Student: The target is a cupin domain-containing protein from Negativicutes.

Target sequence: MIKRAGTFNEEIRPNMLGGKGEVKLMHLMEGGEFQGKGRLFSINTIKPGCSIGSHQHKGDVEAYYVLKGEATYYDNGERTILKPGDMAFTDNMQSHGIENEGTEDVEVLALILYA

Starting binder: GLFEFFFRLFLEAFKRRYGSAPTEKQYRASRRFLEALLRGEYGRDLRERLRRKYGGNASEEQREELYRQYFDEYEDDFFWEFDQKVLDKQ

Folding the sequences together gives this model.
């Protein structure tokens, strides 16, 4: 199966996990395609001033790969900047959050796998 | 029905997240939480997605598949709220 650009399910999530503004998720995989091994494979777009609130992963892990823009990232509360090409991995029972404090859109590829 | 299917998904996720099935008290609280959650914005969004994709003609299997997709997408949000509204009231 090939999924063509422009055909993906997109959604807007306001105040995602206690964050600011809105985050757009474009789902690259859905439902049974994960074979019970995960639940998210998406490109998340975070506009200036928007964020995903810090939260803990329980029973799963998450990777963010930065495609565009510079993101303020909280790795178990520790603030750092992620740039295009950087990847952040949140292991089981760890916490993370991401915020766009810049002036350009931030785009990340997000993957959640079950632990 | 569809609620029971969705609640089974919730219980599976509960076990993954907390390492064990809910106690009887947690089970009842989880059910009430999910009932309330689906009466609100999430439930409206689910019904709208069903209507847009299938009109009024979704089979039970199609509804369950869409509910599973929705659960996968929103699991973090559901448990973020659950942790605060149910578990953090210790």
């Amino acid at each position: 199966m090939i999924k063509r650009a422009g055909t993906f399910n997109e959604e807007i999530r306001p105040n995602m996990l206690g964050g600011k503004g809105e985050v757009k998720l474009m789902h690259l995989m859905e439902g049974g395609e994960f074979q019970g091994k995960g639940r998210l494979f998406s490109i998340n777009t975070i506009k200036p001033g928007c964020s995903i609130g810090s939260h803990q992963h329980k029973g799963d892990v998450e990777a963010y790969y930065v495609l565009k823009g510079e993101a303020t990232y909280y790795d178990n509360g520790e603030r750092t900047i992620l740039k295009p090409g950087d990847m952040a991995f949140t292991d089981n029972m760890q916490s993370h959050g991401i915020e766009n404090e810049g002036t350009e859109d931030v785009e990340v590829l997000a993957l959640i796998l079950y632990a | 029905g569809l609620f029971e299917f969705f609640f089974r998904l919730f219980l599976e996720a509960f076990k993954r997240r907390y390492g064990s099935a809910p106690t009887e008290k947690q089970y009842r609280a989880s059910r009430r939480f999910l009932e309330a959650l689906l009466r609100g914005e999430y439930g409206r969004d689910l019904r709208e997605r069903l209507r847009r994709k299938y009109g009024g003609n979704a089979s039970e299997e199609q509804r369950e598949e869409l509910y599973r997709q929705y659960f996968d997408e929103y699991e973090d949000d559901f448990f973020w709220e659950f942790d605060q509204k149910v578990l953090d009231k210790q």

Tutor: Every structure and binding outcome here is a computer prediction, not a measurement.

Student: How does the first trial, E75Y+D76N, fare?

Tutor: It scores far below the starting binder, our reference. Binder Glu75 and Asp76, on helix 4, both form salt bridges with target Arg39. The variant cannot be placed reliably, plausibly because both negative charges are gone.

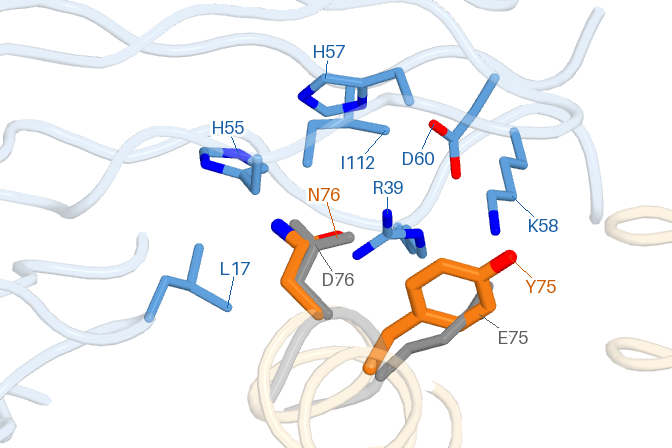
E75Y+D76N overlaid on the reference pose near target Arg39 and Asp60, with old side chains gray, new ones orange and target residues blue. In every panel, a dashed line is a polar contact in that particular model; the text counts only contacts that most of the models share.

Student: What about E73R+D77G?

Tutor: That is expected to hurt badly. Binder Glu73 makes a backbone hydrogen bond to target Arg13, while binder Asp77 pairs with that arginine's charge. No clear pose emerges; removing the salt bridge and adding a nearby positive charge may both contribute.

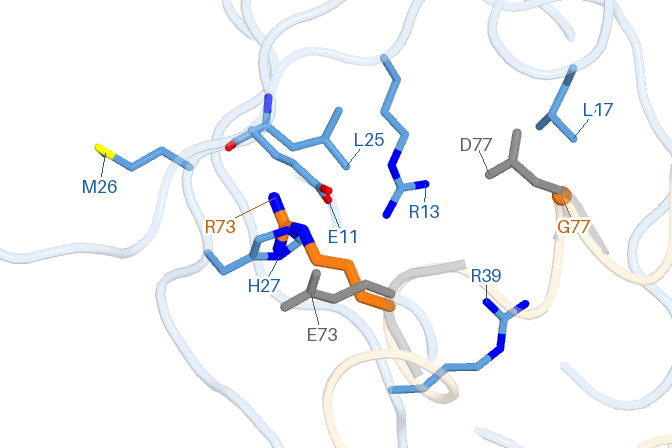
E73R+D77G overlaid on the reference pose near target Glu11 and Arg13.

Student: And R16N+Y74Q?

Tutor: It scores far below the reference. Binder Arg16, on helix 1, rests against target Tyr114, while binder Tyr74 touches target Arg13 and hydrogen-bonds to Glu11. Smaller amides may fill those spaces poorly, though the variant's placement is uncertain.

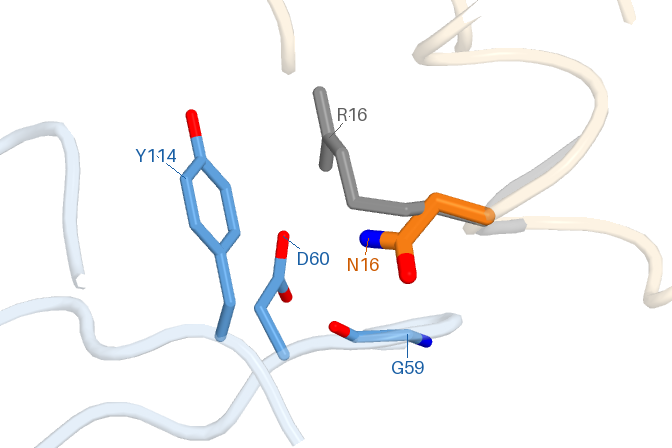
R16N overlaid on the reference pose near target Tyr114.

Student: What does E73S+W80K do?

Tutor: It is expected to hurt greatly. Binder Glu73 leans on target His27, and binder Trp80 covers the target loop at Leu17 and Gly18. Lysine probably replaces that broad nonpolar ring poorly, but there is no dependable pose, and neither edit is isolated.

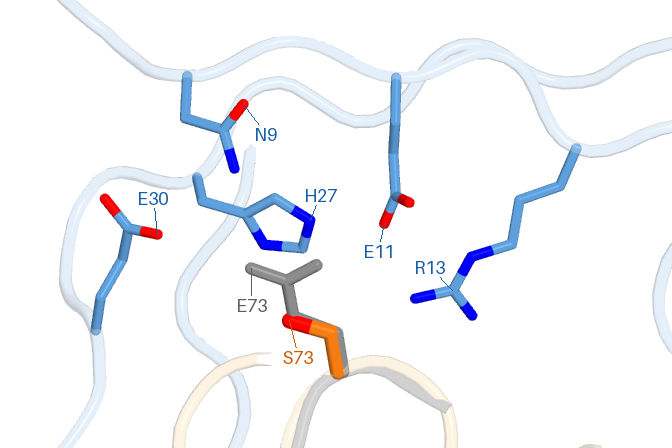
E73S overlaid on the reference pose near target Glu11 and His27.

Student: How about E73S+Y74H?

Tutor: This scores far above the start and becomes the reference. Binder Glu73 sits near the target's acidic Glu11 and Glu30; Ser73 removes that likely repulsion, hydrogen-bonds to Glu11 and keeps the backbone bond to target Arg13. Binder His74 retains tyrosine's bond to Glu11 and contact with Arg13, while binder Asp72 gains a backbone hydrogen bond to target Arg39. The credit belongs to the pair.

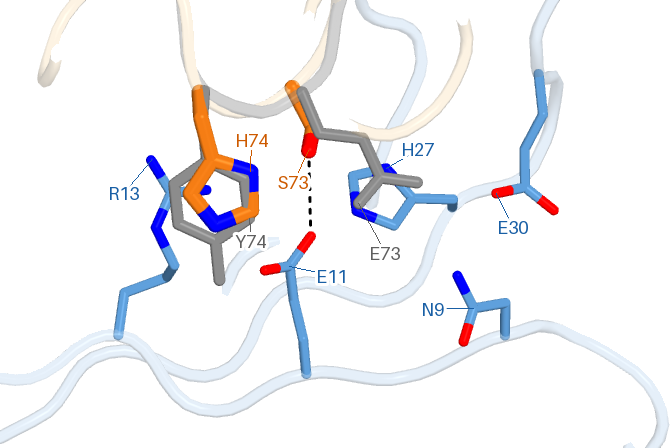
E73S+Y74H beside target Glu11, Arg13 and Glu30.

Student: What happens with D76Y+D77E?

Tutor: The pair scores far below the new reference. Binder Tyr76 hydrogen-bonds to target His57 and Asp60 but gives up aspartate's salt bridge to Arg39. Binder Glu77 keeps the bridge to target Arg13, while binder Ser73 loses its bond to target Glu11. The added contacts apparently cannot repay those losses.

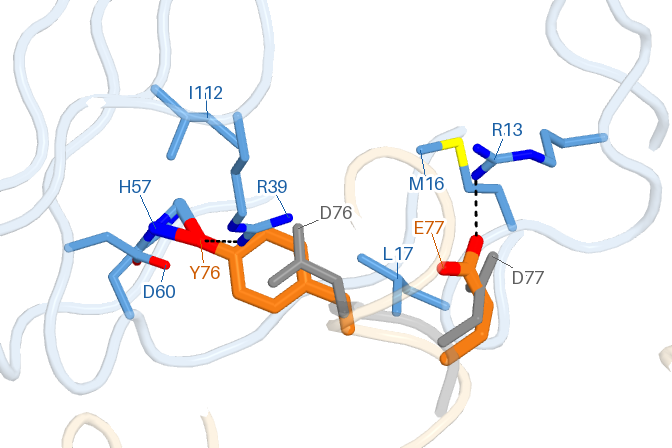
D76Y+D77E among target Arg13, Arg39, His57 and Asp60.

Student: And F78I+D83E?

Tutor: It is expected to help, so both edits join the reference. Binder position 78 makes no lasting target contact with either side chain, and binder Glu83 preserves aspartate's salt bridge to target Lys58. Elsewhere, binder His74 switches its hydrogen bond from target Glu11 to Arg13, and binder Asp77 settles against target Leu17. Helix 4 may sit a little differently, but the contacts offer no clear cause.

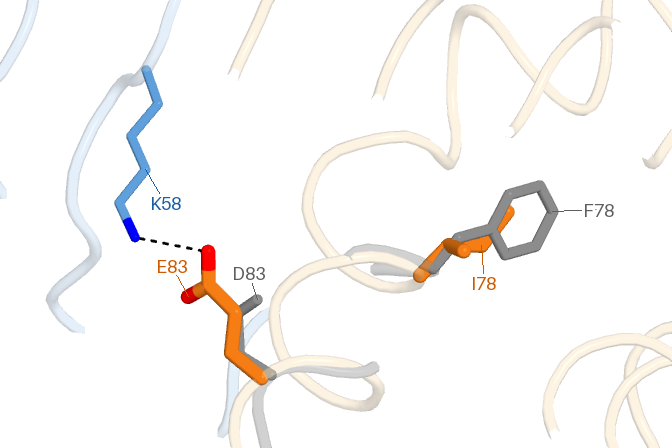
F78I+D83E shown with target Lys58.

Student: Where does Q69N+D76V land?

Tutor: It scores far below the reference. Binder Gln69 touches target Glu30, which the shorter asparagine may not reach. Valine cannot reproduce binder Asp76's salt bridge to target Arg39, a loss shared with asparagine and tyrosine there. The pose is unresolved.

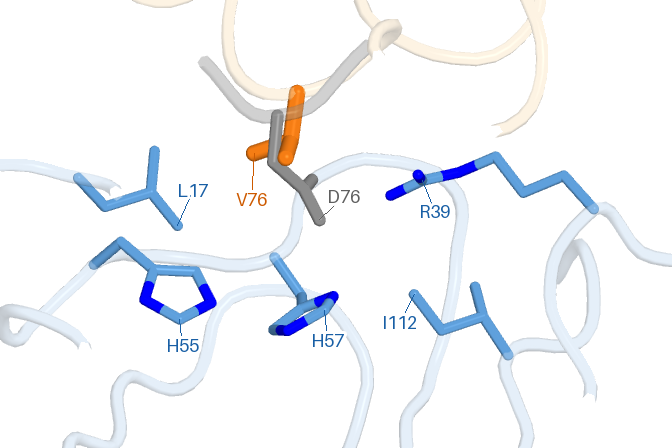
D76V near target Leu17 and Arg39.

Student: What is predicted for R16K+D77W?

Tutor: These edits are expected to hurt severely. Lysine keeps binder Arg16's charge, though perhaps not its fit against target Tyr114. Binder Asp77 pairs with target Arg13 and hydrogen-bonds to the backbone of Leu17, roles a bulky tryptophan seems unsuited to. No trustworthy pose results.

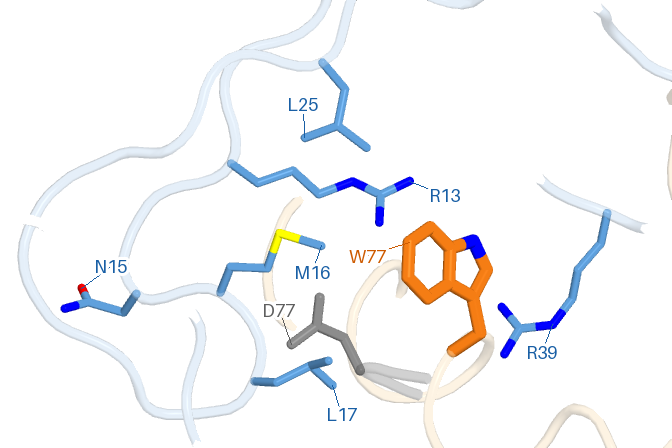
D77W near target Arg13 and Leu17.

Student: How does H74L+E75D compare?

Tutor: It scores far below the reference. Binder Leu74 still touches target Arg13 but loses histidine's hydrogen bond. Binder Asp75 still touches target Arg39 but loses glutamate's salt bridge. Aspartate is one carbon shorter, which suggests that reach matters alongside charge.

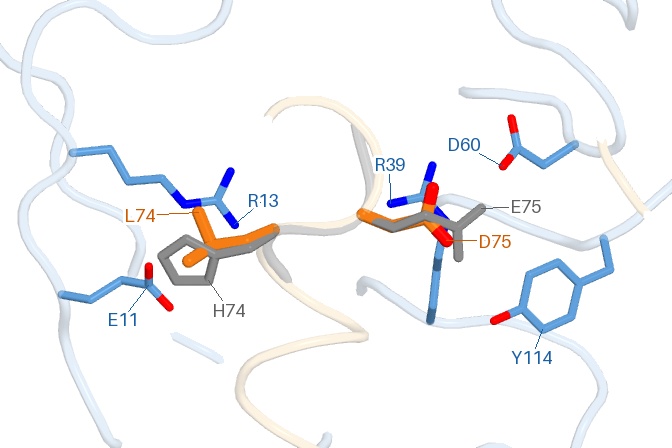
H74L+E75D beside target Arg13 and Arg39.

Student: What about R16I+R17E, on helix 1?

Tutor: That is expected to hurt substantially. Both binder arginines lie near target Arg39, so removing their charges might look attractive. However, they also rest against target Tyr114 and Lys58, respectively. That packing may outweigh any repulsion, though the variant's position is too uncertain to tell.

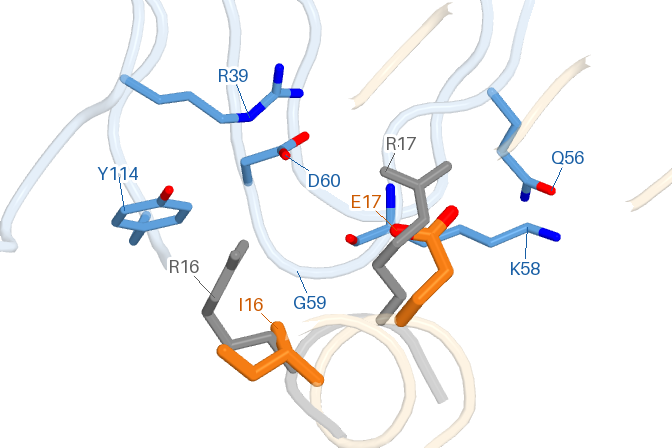
R16I+R17E near target Arg39, Lys58 and Tyr114.

Student: And S73E+D77R?

Tutor: This variant scores far below the reference. Binder Ser73, a hydrogen-bond partner of target Glu11, becomes an acid again, while binder Asp77, paired with target Arg13, turns positive. Both edits would bring like charges together, which may explain why no convincing pose appears.

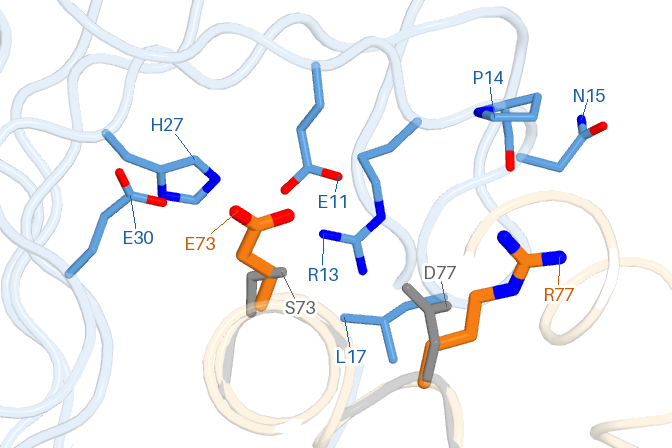
S73E+D77R overlaid on the reference pose near target Glu11, Arg13 and Glu30.

Student: What comes of R16E+H74F?

Tutor: Together they are expected to hurt a great deal. Phenylalanine cannot supply binder His74's hydrogen bond to target Arg13, and glutamate may lose binder Arg16's packing against target Tyr114. Without a reliable placement, these remain inferences.

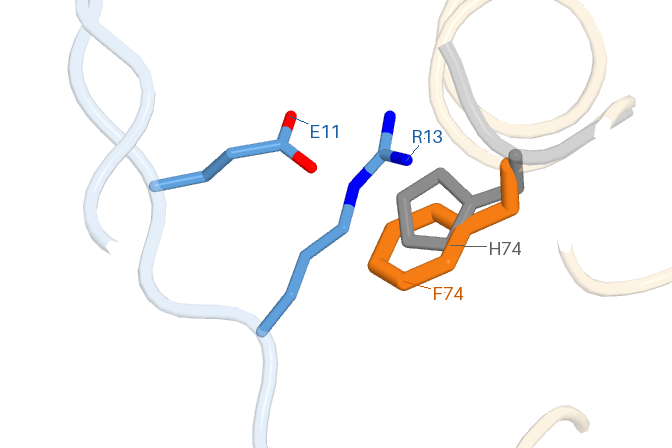
H74F beside target Glu11 and Arg13.

Student: How does D77A+E83R do?

Tutor: It scores far below the reference. The edits remove the binder acids that pair with target Arg13 and Lys58, and the new arginine could repel that lysine. The modelled complex is poorly defined.

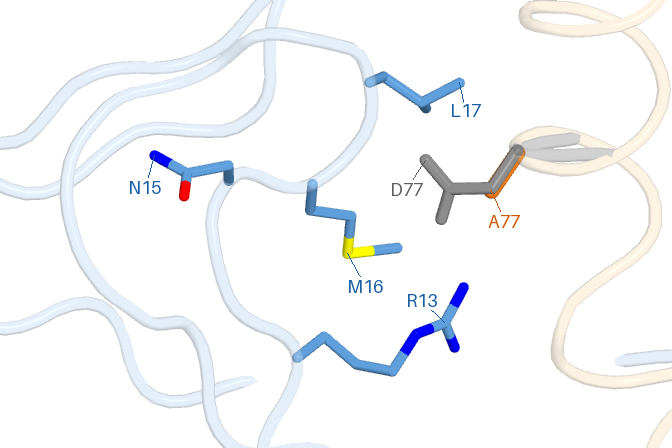
D77A overlaid on the reference pose near target Arg13 and Leu17.

Student: What about H74L+E75S?

Tutor: This is expected to hurt heavily. Binder Leu74 again lacks the hydrogen bond to target Arg13, although binder Ser73 gains one. Binder Ser75 hydrogen-bonds to target Arg39 in place of the salt bridge, possibly a weaker substitute. Since H74L also accompanies E75D, the cost of shortening position 75 alone stays unknown.

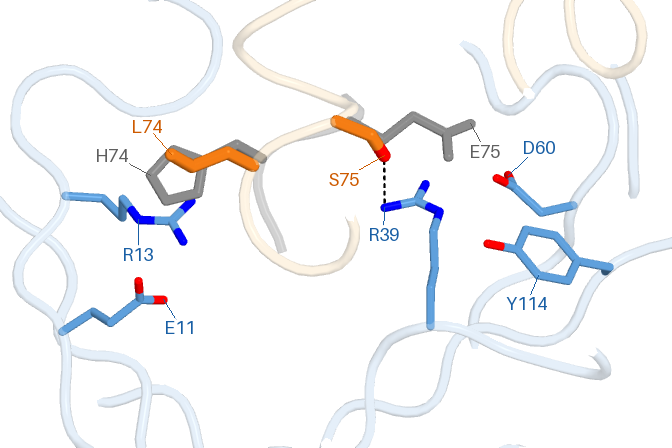
H74L+E75S beside target Arg13 and Arg39.

Student: And D76W+D77M?

Tutor: The result scores far below the reference. Large, uncharged side chains replace the binder aspartates that bridge to target Arg39 and Arg13, and the pose becomes doubtful. Although both aspartates touch the target's nonpolar Leu17, this patch seems to prefer compact acids.

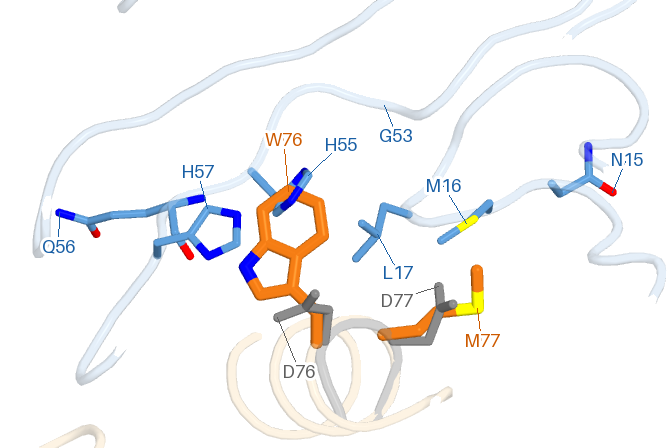
D76W+D77M near target Leu17, His55 and His57.

Student: Which design comes out best overall?

Tutor: The one carrying E73S+Y74H+F78I+D83E, which scores far above the start and has a confidently predicted interface.

Its sequence: GLFEFFFRLFLEAFKRRYGSAPTEKQYRASRRFLEALLRGEYGRDLRERLRRKYGGNASEEQREELYRQYFDSHEDDIFWEFEQKVLDKQ

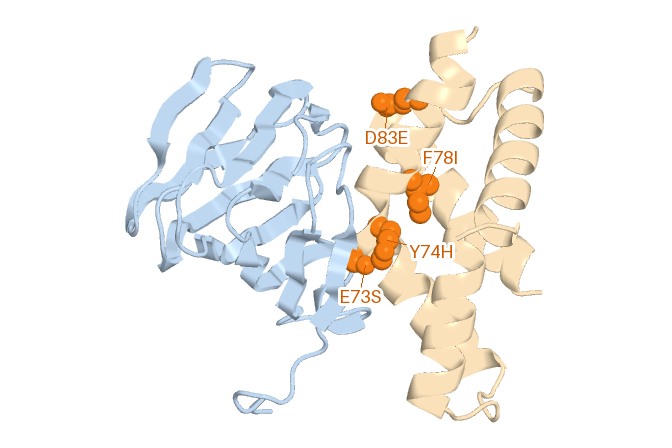
The whole final complex, with the target pale blue, the binder pale orange and side chains that differ from the start as orange spheres.

Student: So what does this target want from a binder?

Tutor: The predictions favor an acidic helix 4 facing the target's basic residues: binder Glu75 and Asp76 for target Arg39, binder Asp77 for target Arg13, and binder Glu83 for target Lys58. Binder position 73 faces target acids, so a small, neutral serine is favored there, next to a hydrogen-bonding histidine at 74.

The favored design also keeps binder Trp80 over target Leu17 and Gly18, binder Arg16 and Arg17 against target Tyr114 and Lys58, and the never-edited binder Arg49 paired with target Glu11. The predictions argue against removing salt bridges, bringing more like charges together, or trading polar contacts for nonpolar bulk. Because the edits all come in pairs, each single-position preference remains an inference.